Researcher: The target is a DUF4326 domain-containing protein from Streptomyces.

Target sequence: MTVVCLKGRRDDPEIKDVVYVGRPMYQGGWHLAGHLLANPFKVGKHGTAEDVVAKYRVWLDQHRDLVARELPRLKGQRLGCWCPEGEPCHARVLAELADAAEVTP

Starting antibody Fv, numbered sequentially along each chain: VH: EVQLLESGGGLVQPGGSLRLSCAASGFNFLYSLMSWVRQAPGKGLELVSDIGTEAENYATYYSDSVKDRFTISRDDSKNTLYLQMNSLRAEDTAVYYCTVILNTGFYYWGQGTLVTVSS VL: DIQLTQSPSSLSASVGDRVTITCRASQSLIDDGDNYLHWYQQKPGKAPKLLIYRASKLQSGVPSRFSGSGSGTDFTLTISSLQPEDFATYYCQHDLDLPLTFGGGTKVEIK

A model of the two together, with the target as the first chain:
């Protein structure tokens, strides 16, 4: 699974088919509908980036039916977010889970 | 290879109903905001309606000219966008386009379907 | 809502002429250094075709005689040497905020 940072790439044709996994973004010419697995926690308001990602993992565990439905749809996709490489990021959590998943119906 | 294929247009009497369909392929329909845009003969382009994704709770927008008469909907399992048009009026006569904007301005339009409202 | 006013509403020109069309927005279309104004060409019976995006960027496959300029509230589409296939109606459109709105159009006719 590949995570793609969208920052600075509005005109890049390579992001045409990226699956955006964040909150709705319609500012700055972006037309990115939000994702059902978007992180509901915000850095600052809900803690550090590490705290936010930890809370997100708990949130995913609390929403197992949604994850079971949506995670297979992400498998093999390039996931779009705003997080720099190497930073704590909900998109990397999703990529990790999709790569590790042996999803049983 | 984005394709948007509208259907369901035709001749209808004032007060009648039509349902337009748009079959979509070649992009991630599930994650895309979808729109209907119309153009009356000899007139400009008018946004009719938008519908968001499941994550946006299928939030809709309607122009004032069609509000309460038209209903936009989508079937994500069939990659199909719909426009239910009720209480049709002569001023609804137009070519209706299905449209999508992918991410940052990769704009796509169908070829349109003609709706004629006439006695 | 952001209003877009195009001028002129129509014009007549000869093949080879330089054609200039303007679009004025009711508020600035700048965000993060980019202008969120786009130009479309529409021929009768056809869907609109994107020509210029973000005020000045040429869409792939569009001839280089088309160019866009302007910033903020005032924008211009220029056709440097009008060709027979360029007789069409041209629209500006913004995507800064919802709802997305269109200008009233400029019809370019052969003289």
């Amino acid at each position: 699974m590949t995570v793609v940072c969208l920052k600075g790439r509005r005109d890049d044709p390579e992001i045409k088919d990226v699956v955006y996994v964040g909150r709705p973004m319609y500012q700055g010419g972006w037309h990115l509908a939000g994702h059902l697995l978007a992180n509901p926690f915000k850095v600052g308001k809900h803690g550090t980036a590490e705290d936010v990602v930890a809370k997100y993992r708990v949130w995913l565990d609390q929403h197992r039916d949604l994850v079971a439905r949506e995670l297979p749809r992400l498998k093999g996709q390039r996931l779009g977010c705003w997080c720099p490489e190497g930073e704590p990021c909900h998109a990397r959590v999703l990529a990790e889970l999709a790569d590790a998943a042996e999803v049983t119906p | 290879e984005v394709q948007l294929l509208e259907s369901g247009g035709g001749l209808v009497q004032p007060g009648g109903s039509l349902r337009l369909s748009c079959a979509a392929s070649g992009f991630n329909f599930l994650y895309s905001l979808m729109s209907w845009v119309r153009q009356a003969p000899g007139k400009g382009l008018e946004l009719v309606s938008d519908i968001g994704t499941e994550a946006e709770n299928y939030a809709t927008y309607y122009s004032d000219s069609v509000k309460d008469r038209f209903t936009i909907s989508r079937d994500d399992s069939k990659n199909t966008l719909y426009l239910q048009m009720n209480s049709l009026r002569a001023e609804d006569t137009a070519v209706y386009y299905c449209t999508v904007i992918l991410n940052t301005g990769f704009y796509y339009w169908g070829q349109g379907t003609l709706v004629t409202v006439s006695s | 809502d952001i209003q877009l006013t195009q001028s002129p509403s129509s014009l007549s020109a000869s093949v080879g002429d330089r054609v200039t069309i303007t679009c004025r927005a009711s508020q600035s279309l700048i965000d993060d250094g980019d202008n969120y104004l786009h130009w479309y060409q529409q021929k009768p019976g056809k869907a609109p075709k994107l020509l210029i995006y973000r005020a000045s960027k040429l869409q792939s496959g569009v001839p280089s005689r088309f160019s866009g300029s302007g910033s903020g509230t005032d924008f211009t589409l220029t056709i440097s040497s009008l060709q027979p296939e360029d007789f069409a109606t041209y629209y500006c459109q913004h995507d800064l905020d919802l709802p997305l709105t269109f200008g009233g159009g400029t019809k370019v006719e052969i003289k």

Modeller: Every structure and binding outcome here comes from computation, and none from measurement.

Researcher: With H: and L: marking the binder's heavy and light chains, and unprefixed residues belonging to the target, take H:E56V. In CDR-H2, H:Glu56 hydrogen-bonds to Tyr26 and rests against it and Ala33. Does the replacement make a better predicted binder?

Modeller: No, a worse one, with no reliable pose. Valine cannot form that hydrogen bond, a plausible cause.

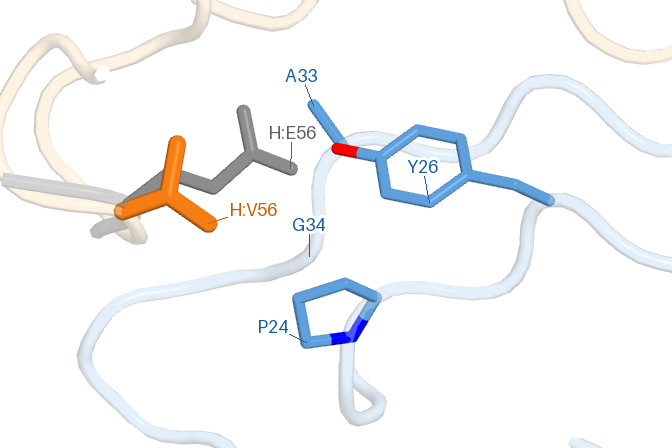
H:E56V beside Tyr26 and Ala33, with the old side chain gray, the new one orange and target residues blue. These views use one predicted model apiece and draw its polar contacts as dashes; the discussion ignores those that don't recur across predictions.

Researcher: In CDR-L1, L:Tyr36 hydrogen-bonds to Arg10 and the Gly28 backbone, and lies against Gly28 and Gly29. Does L:Y36L weaken the modelled interaction?

Modeller: No, it tightens greatly, and this mutant becomes the parent. Leucine keeps only the Gly28 packing, and H:Asn28 and L:Asp31 also lose hydrogen bonds. However, L:Asp95 and L:Leu96 gain backbone-to-backbone bonds with Gly29 and Gly28, respectively. The smaller side chain may let this glycine-rich target loop settle against CDR-L3.

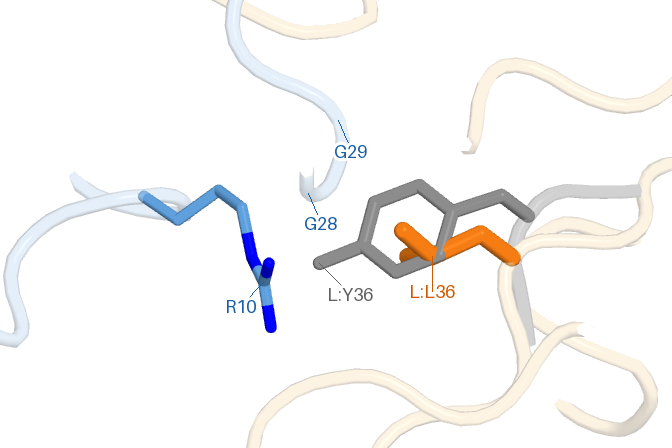
L:Y36L with Arg10, Gly28 and Gly29.

Researcher: H:Ala55 in CDR-H2 sits against His35 and Leu36, and H:Ile101 in CDR-H3 against His31. Can H:A55L+H:I101Q be regarded as beneficial for predicted engagement?

Modeller: No, it is highly detrimental, and no dependable pose emerges. Leucine may crowd the target, or glutamine may suit the His31 ring less than a nonpolar side chain does. Their effects cannot be separated.

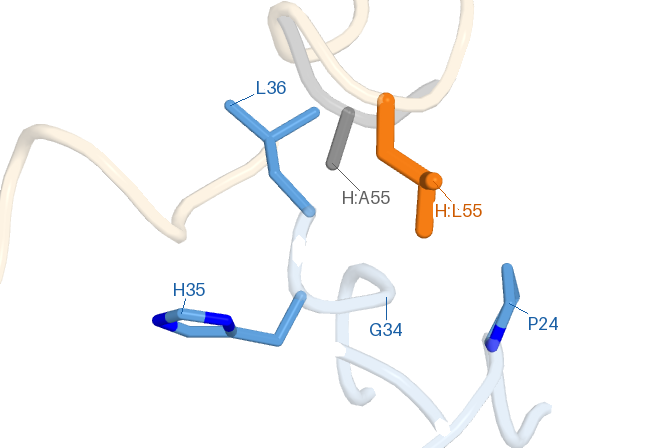
H:A55L with Gly34, His35 and Leu36.

Researcher: H:Asn103 in CDR-H3 hydrogen-bonds to the backbones of Ile15 and Lys16, pairs its own backbone with that of His31, and touches Leu32. Does H:N103Q retain, exceed or fall short of the parent's computed binding?

Modeller: It falls far short. The His31 and Leu32 contacts survive, but the bonds to Ile15 and Lys16 vanish, and L:Asp34 stops packing on Arg10. Glutamine has the same amide on a longer chain, which probably carries it past its backbone partners.

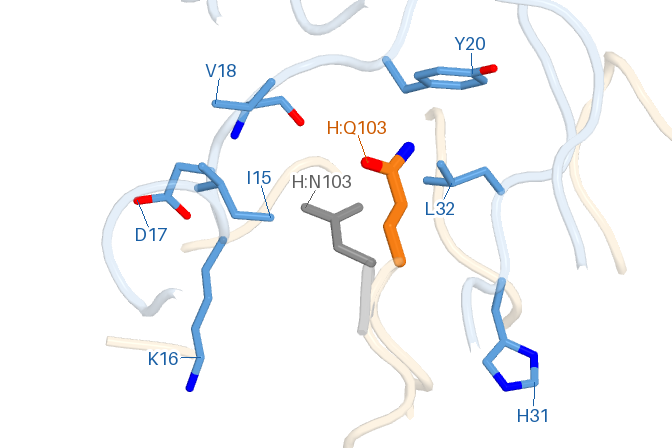
H:N103Q with Ile15, Lys16, His31 and Leu32.

Researcher: H:Gly105, also in CDR-H3, only grazes Gly29 and His31. Is H:G105P likely to gain or lose affinity?

Modeller: It is predicted to gain, and becomes the parent. Proline makes no consistent target contact. H:Asn103 gains packing on Ile15 but loses its Lys16 and His31 bonds, and H:Thr104 leaves Trp30. These contacts don't explain the gain, though proline may stiffen the loop in a useful shape.

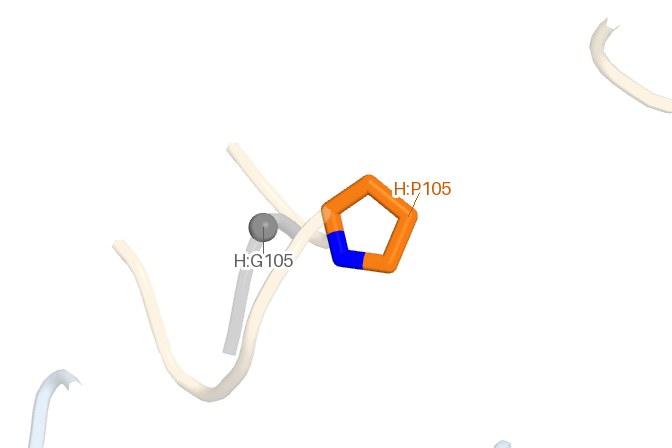
H:G105P, with no target residue near enough to draw.

Researcher: H:Tyr31 in CDR-H1 lies against Val19 and His35. How does H:Y31H stack up against the parent on predicted binding?

Modeller: Behind it. Histidine merely brushes Ala33 and His35, while H:Leu30 loses Arg73 and H:Thr53 loses Ala33. The smaller, more polar ring probably fills this spot less well, loosening its neighbours too.

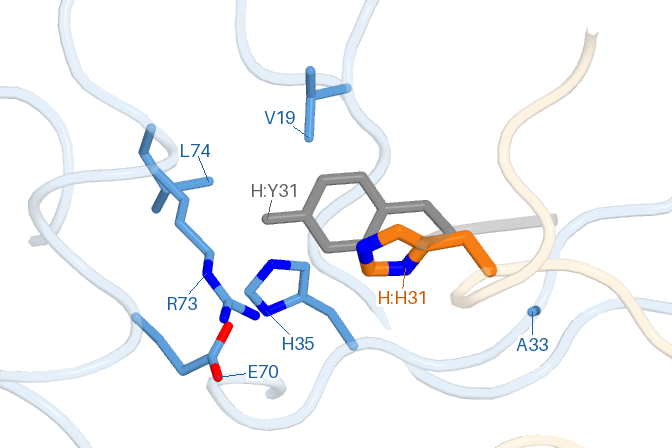
H:Y31H with Val19, Ala33, His35 and Arg73.

Researcher: H:Glu54 in CDR-H2 touches Leu36 and forms a salt bridge with Arg69, but sits near the like-charged Glu70. Does H:E54N improve the binder in the predictions?

Modeller: No, it makes it much worse. Asparagine hardly reaches Leu36 and has no charge to pair with Arg69. The salt bridge and packing apparently outweigh any repulsion from Glu70.

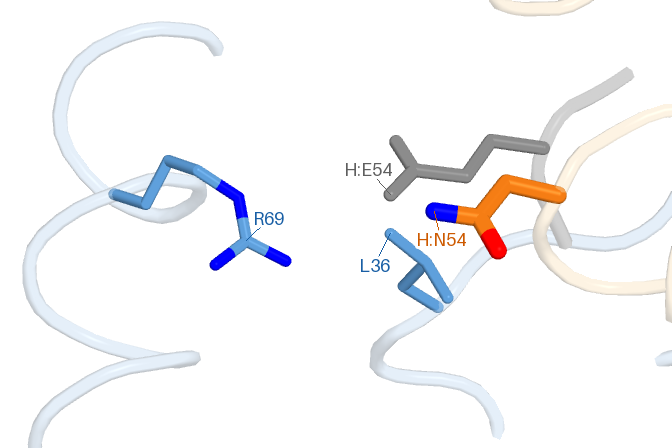
H:E54N with Leu36 and Arg69.

Researcher: H:Ser32 in CDR-H1 skims Ala33. L:Asp95 in CDR-L3 has its backbone bond with Gly29, and both packs on and hydrogen-bonds to His31. Does H:S32Y+L:D95Q weaken the computed interaction?

Modeller: No, it tightens, and both replacements enter the parent. H:Tyr32 only brushes Lys16 and Val18. L:Gln95 keeps the backbone pairing and trades His31 for packing and further hydrogen bonding at Gly29. H:Asn103 gains a bond to the Val18 backbone, while L:Leu100 leaves His31. The new backbone contacts may help, but neither replacement can take the credit alone.

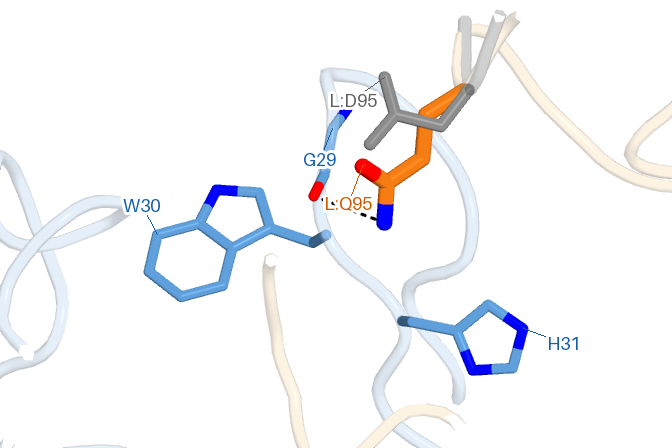
L:D95Q with Gly29, Trp30 and His31.

Researcher: H:Pro105 now makes glancing contact with Arg10. Would H:P105Y be expected to benefit engagement?

Modeller: No, it is severely detrimental in the prediction, leaving no trustworthy pose. Both glycine and proline allow a complex, so tyrosine's bulk is a likelier culprit than lost rigidity alone.

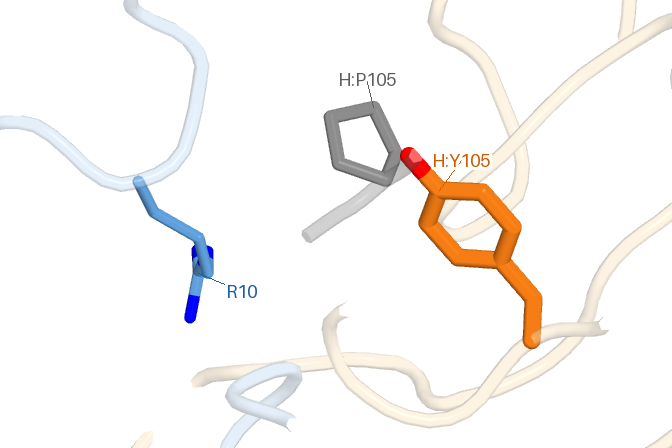
H:P105Y near Arg10, with the mutant laid onto the parent's pose.

Researcher: H:Leu30 in CDR-H1 rests on Arg73. With H:Pro105 still at the edge of Arg10, does H:L30I+H:P105Y match, exceed or fall short of the parent's modelled binding?

Modeller: It falls short by a wide margin, again without a credible pose. H:P105Y does that by itself, so we learn only that isoleucine does not rescue it.

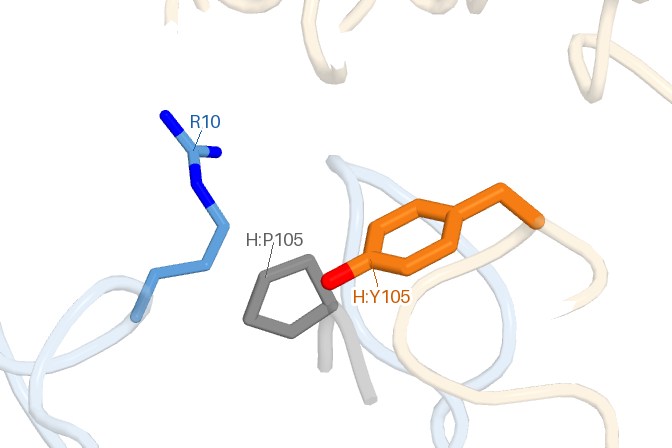
H:P105Y from the double mutant, laid onto the parent's pose near Arg10.

Researcher: H:Glu56 now lies against Pro24, Tyr26 and Ala33, hydrogen-bonding to Tyr26 and the Gly34 backbone. L:Asp34 in CDR-L1 packs on Arg10 and forms a salt bridge with it. Should H:E56K+L:D34M gain or lose affinity?

Modeller: It is expected to lose a great deal. Lysine scarcely touches Tyr26 and Ala33, and methionine lies against Arg10 and Gly28 with no salt bridge. H:Tyr31, H:Tyr32 and H:Glu54 gain polar contacts, but H:Leu33, H:Ala55 and L:Asp31 lose packing. Removing either carboxylate could be responsible, although the earlier valine result suggests that H:Glu56 matters.

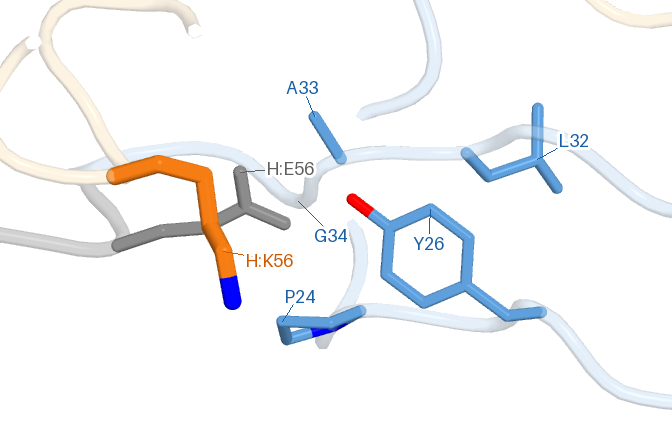
H:E56K with Pro24, Tyr26, Ala33 and Gly34.

Researcher: H:Leu102 in CDR-H3 has only a marginal contact with Lys16. Where does H:L102Y stand against the parent on computed binding?

Modeller: Far behind. Tyrosine just grazes Lys16 and His31. The light chain gains contacts with Gly28 and His31, but H:Leu33, H:Ala55 and H:Glu56 lose their packing on Tyr26, Gly34 and Pro24, respectively. The larger ring may shift how the heavy chain sits.

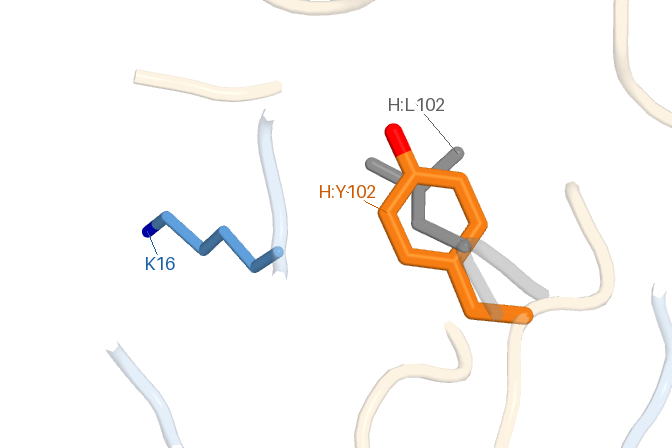
H:L102Y beside Lys16.

Researcher: Back to H:Tyr31, which still rests on Val19 and His35. Does H:Y31E give a better predicted binder?

Modeller: No, a far worse one. Glutamate barely reaches Val19 and Ala33, and H:Leu30 again loses Arg73. Taken with the histidine result, this suggests that the site needs a large, mostly nonpolar ring and tolerates a negative charge poorly.

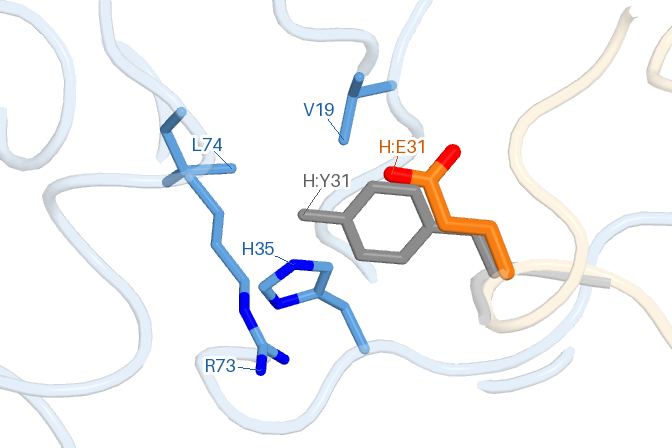
H:Y31E with Val19, His35 and Arg73.

Researcher: L:Arg54 in CDR-L2 forms a salt bridge with Asp11 while sitting near the like-charged Arg10. Does L:R54K loosen the modelled complex?

Modeller: Yes, it weakens it sharply. Lysine keeps the salt bridge, stays near Arg10 and even adds packing on Asp11, so local contacts don't explain the loss. Farther away, H:Glu56 loses Pro24 and Gly34, and H:Asn103 loses its Val18 bond. Arginine's broad, flat end may help set the binder's orientation.

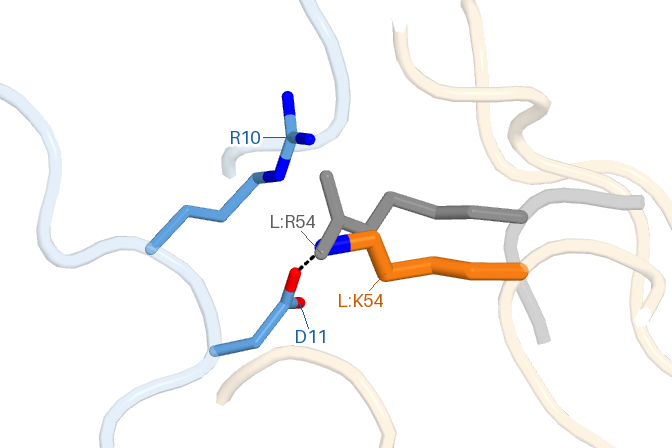
L:R54K with Arg10 and Asp11.

Researcher: H:Ala55 now nestles against Gly34, His35 and Leu36. Does H:A55V count as beneficial for predicted engagement?

Modeller: No, it is detrimental. Valine keeps those contacts and adds Pro24, but H:Glu56 loses its Gly34 bond, L:Leu96 its Gly28 bond, and L:Asp34 its packing on Arg10. The extra bulk probably wedges the partners apart, which would also fit the mutant containing H:A55L.

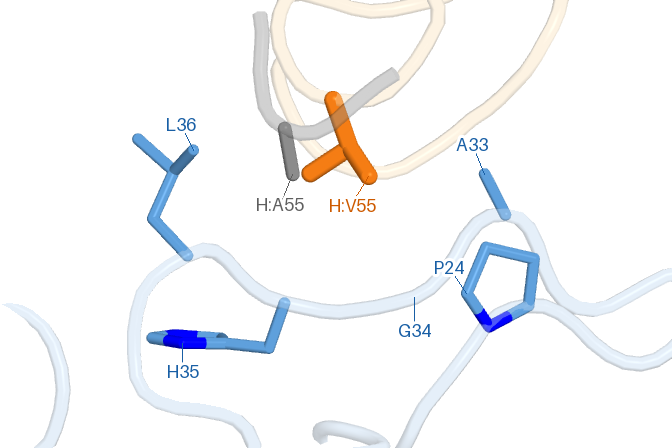
H:A55V with Pro24, Gly34, His35 and Leu36.

Researcher: H:Leu30 lies against Arg73, and L:Gln95 packs on Gly29 and hydrogen-bonds to its backbone. Does H:L30I+L:Q95D retain, surpass or fall below the parent's computed binding?

Modeller: It roughly retains it, so the parent stays. Isoleucine still rests on Arg73, and aspartate keeps the Gly29 backbone pairing and packing while regaining His31. Both positions seem tolerant, unless their effects cancel. That hints that H:Tyr32 contributes to the earlier paired gain, though no mutant isolates it.

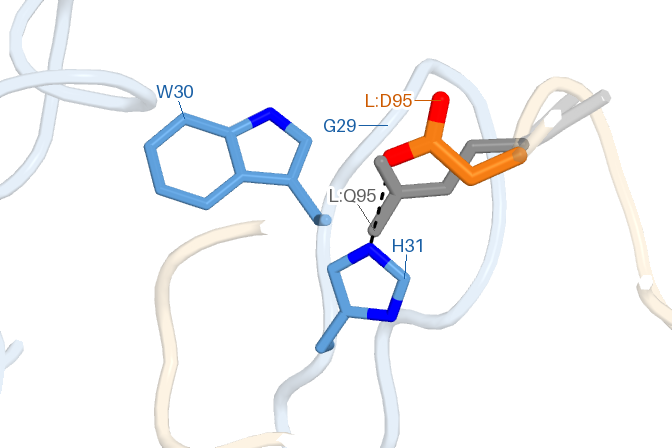
L:Q95D with Gly29, Trp30 and His31.

Researcher: Which design comes out best overall?

Modeller: The one carrying L:Y36L+H:G105P+H:S32Y+L:D95Q. It has a confidently modelled interface and is predicted to bind far better than the starting design.

Its sequence: VH: EVQLLESGGGLVQPGGSLRLSCAASGFNFLYYLMSWVRQAPGKGLELVSDIGTEAENYATYYSDSVKDRFTISRDDSKNTLYLQMNSLRAEDTAVYYCTVILNTPFYYWGQGTLVTVSS VL: DIQLTQSPSSLSASVGDRVTITCRASQSLIDDGDNLLHWYQQKPGKAPKLLIYRASKLQSGVPSRFSGSGSGTDFTLTISSLQPEDFATYYCQHQLDLPLTFGGGTKVEIK

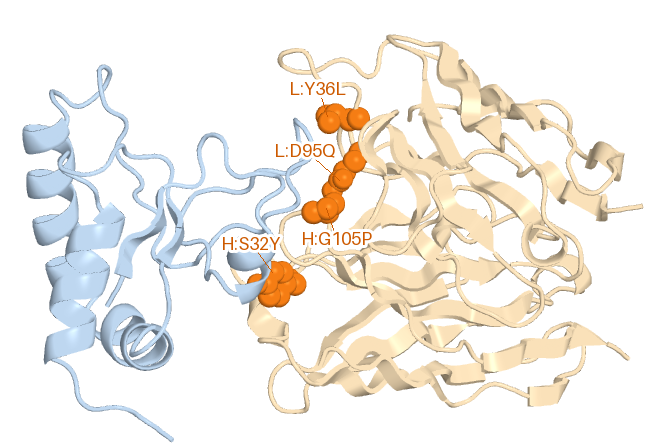
The final complex, with the target pale blue, the binder pale orange and side chains that differ from the start as orange spheres.

Researcher: What does this target want from a binder?

Modeller: The predictions favor a close fit along the target loop from Pro24 to Leu36, with hydrogen bonds to its backbone. Leucine is preferred to tyrosine at L:36, apparently letting CDR-L3 pair with Gly28 and Gly29, and L:95 seems to accept glutamine or aspartate. CDR-H2 does best with glutamate at H:54 for Arg69, a small alanine at H:55, and glutamate at H:56 for Tyr26 and Gly34.

They also favor tyrosine at H:31 against Val19 and His35, the short amide of H:Asn103 for the Ile15 and Val18 backbones, and proline at H:105. Arginine is preferred at L:54 opposite Asp11. H:Tyr32 and the salt bridge from L:Asp34 to Arg10 look worth keeping, on less direct evidence.

The changes to avoid are added bulk at H:55, H:102 and H:105, a smaller or charged residue at H:31, and removal of the CDR-H2 carboxylates. Even asparagine to glutamine at H:103 and arginine to lysine at L:54 carry large predicted costs, so shape and reach appear to matter as much as chemical class.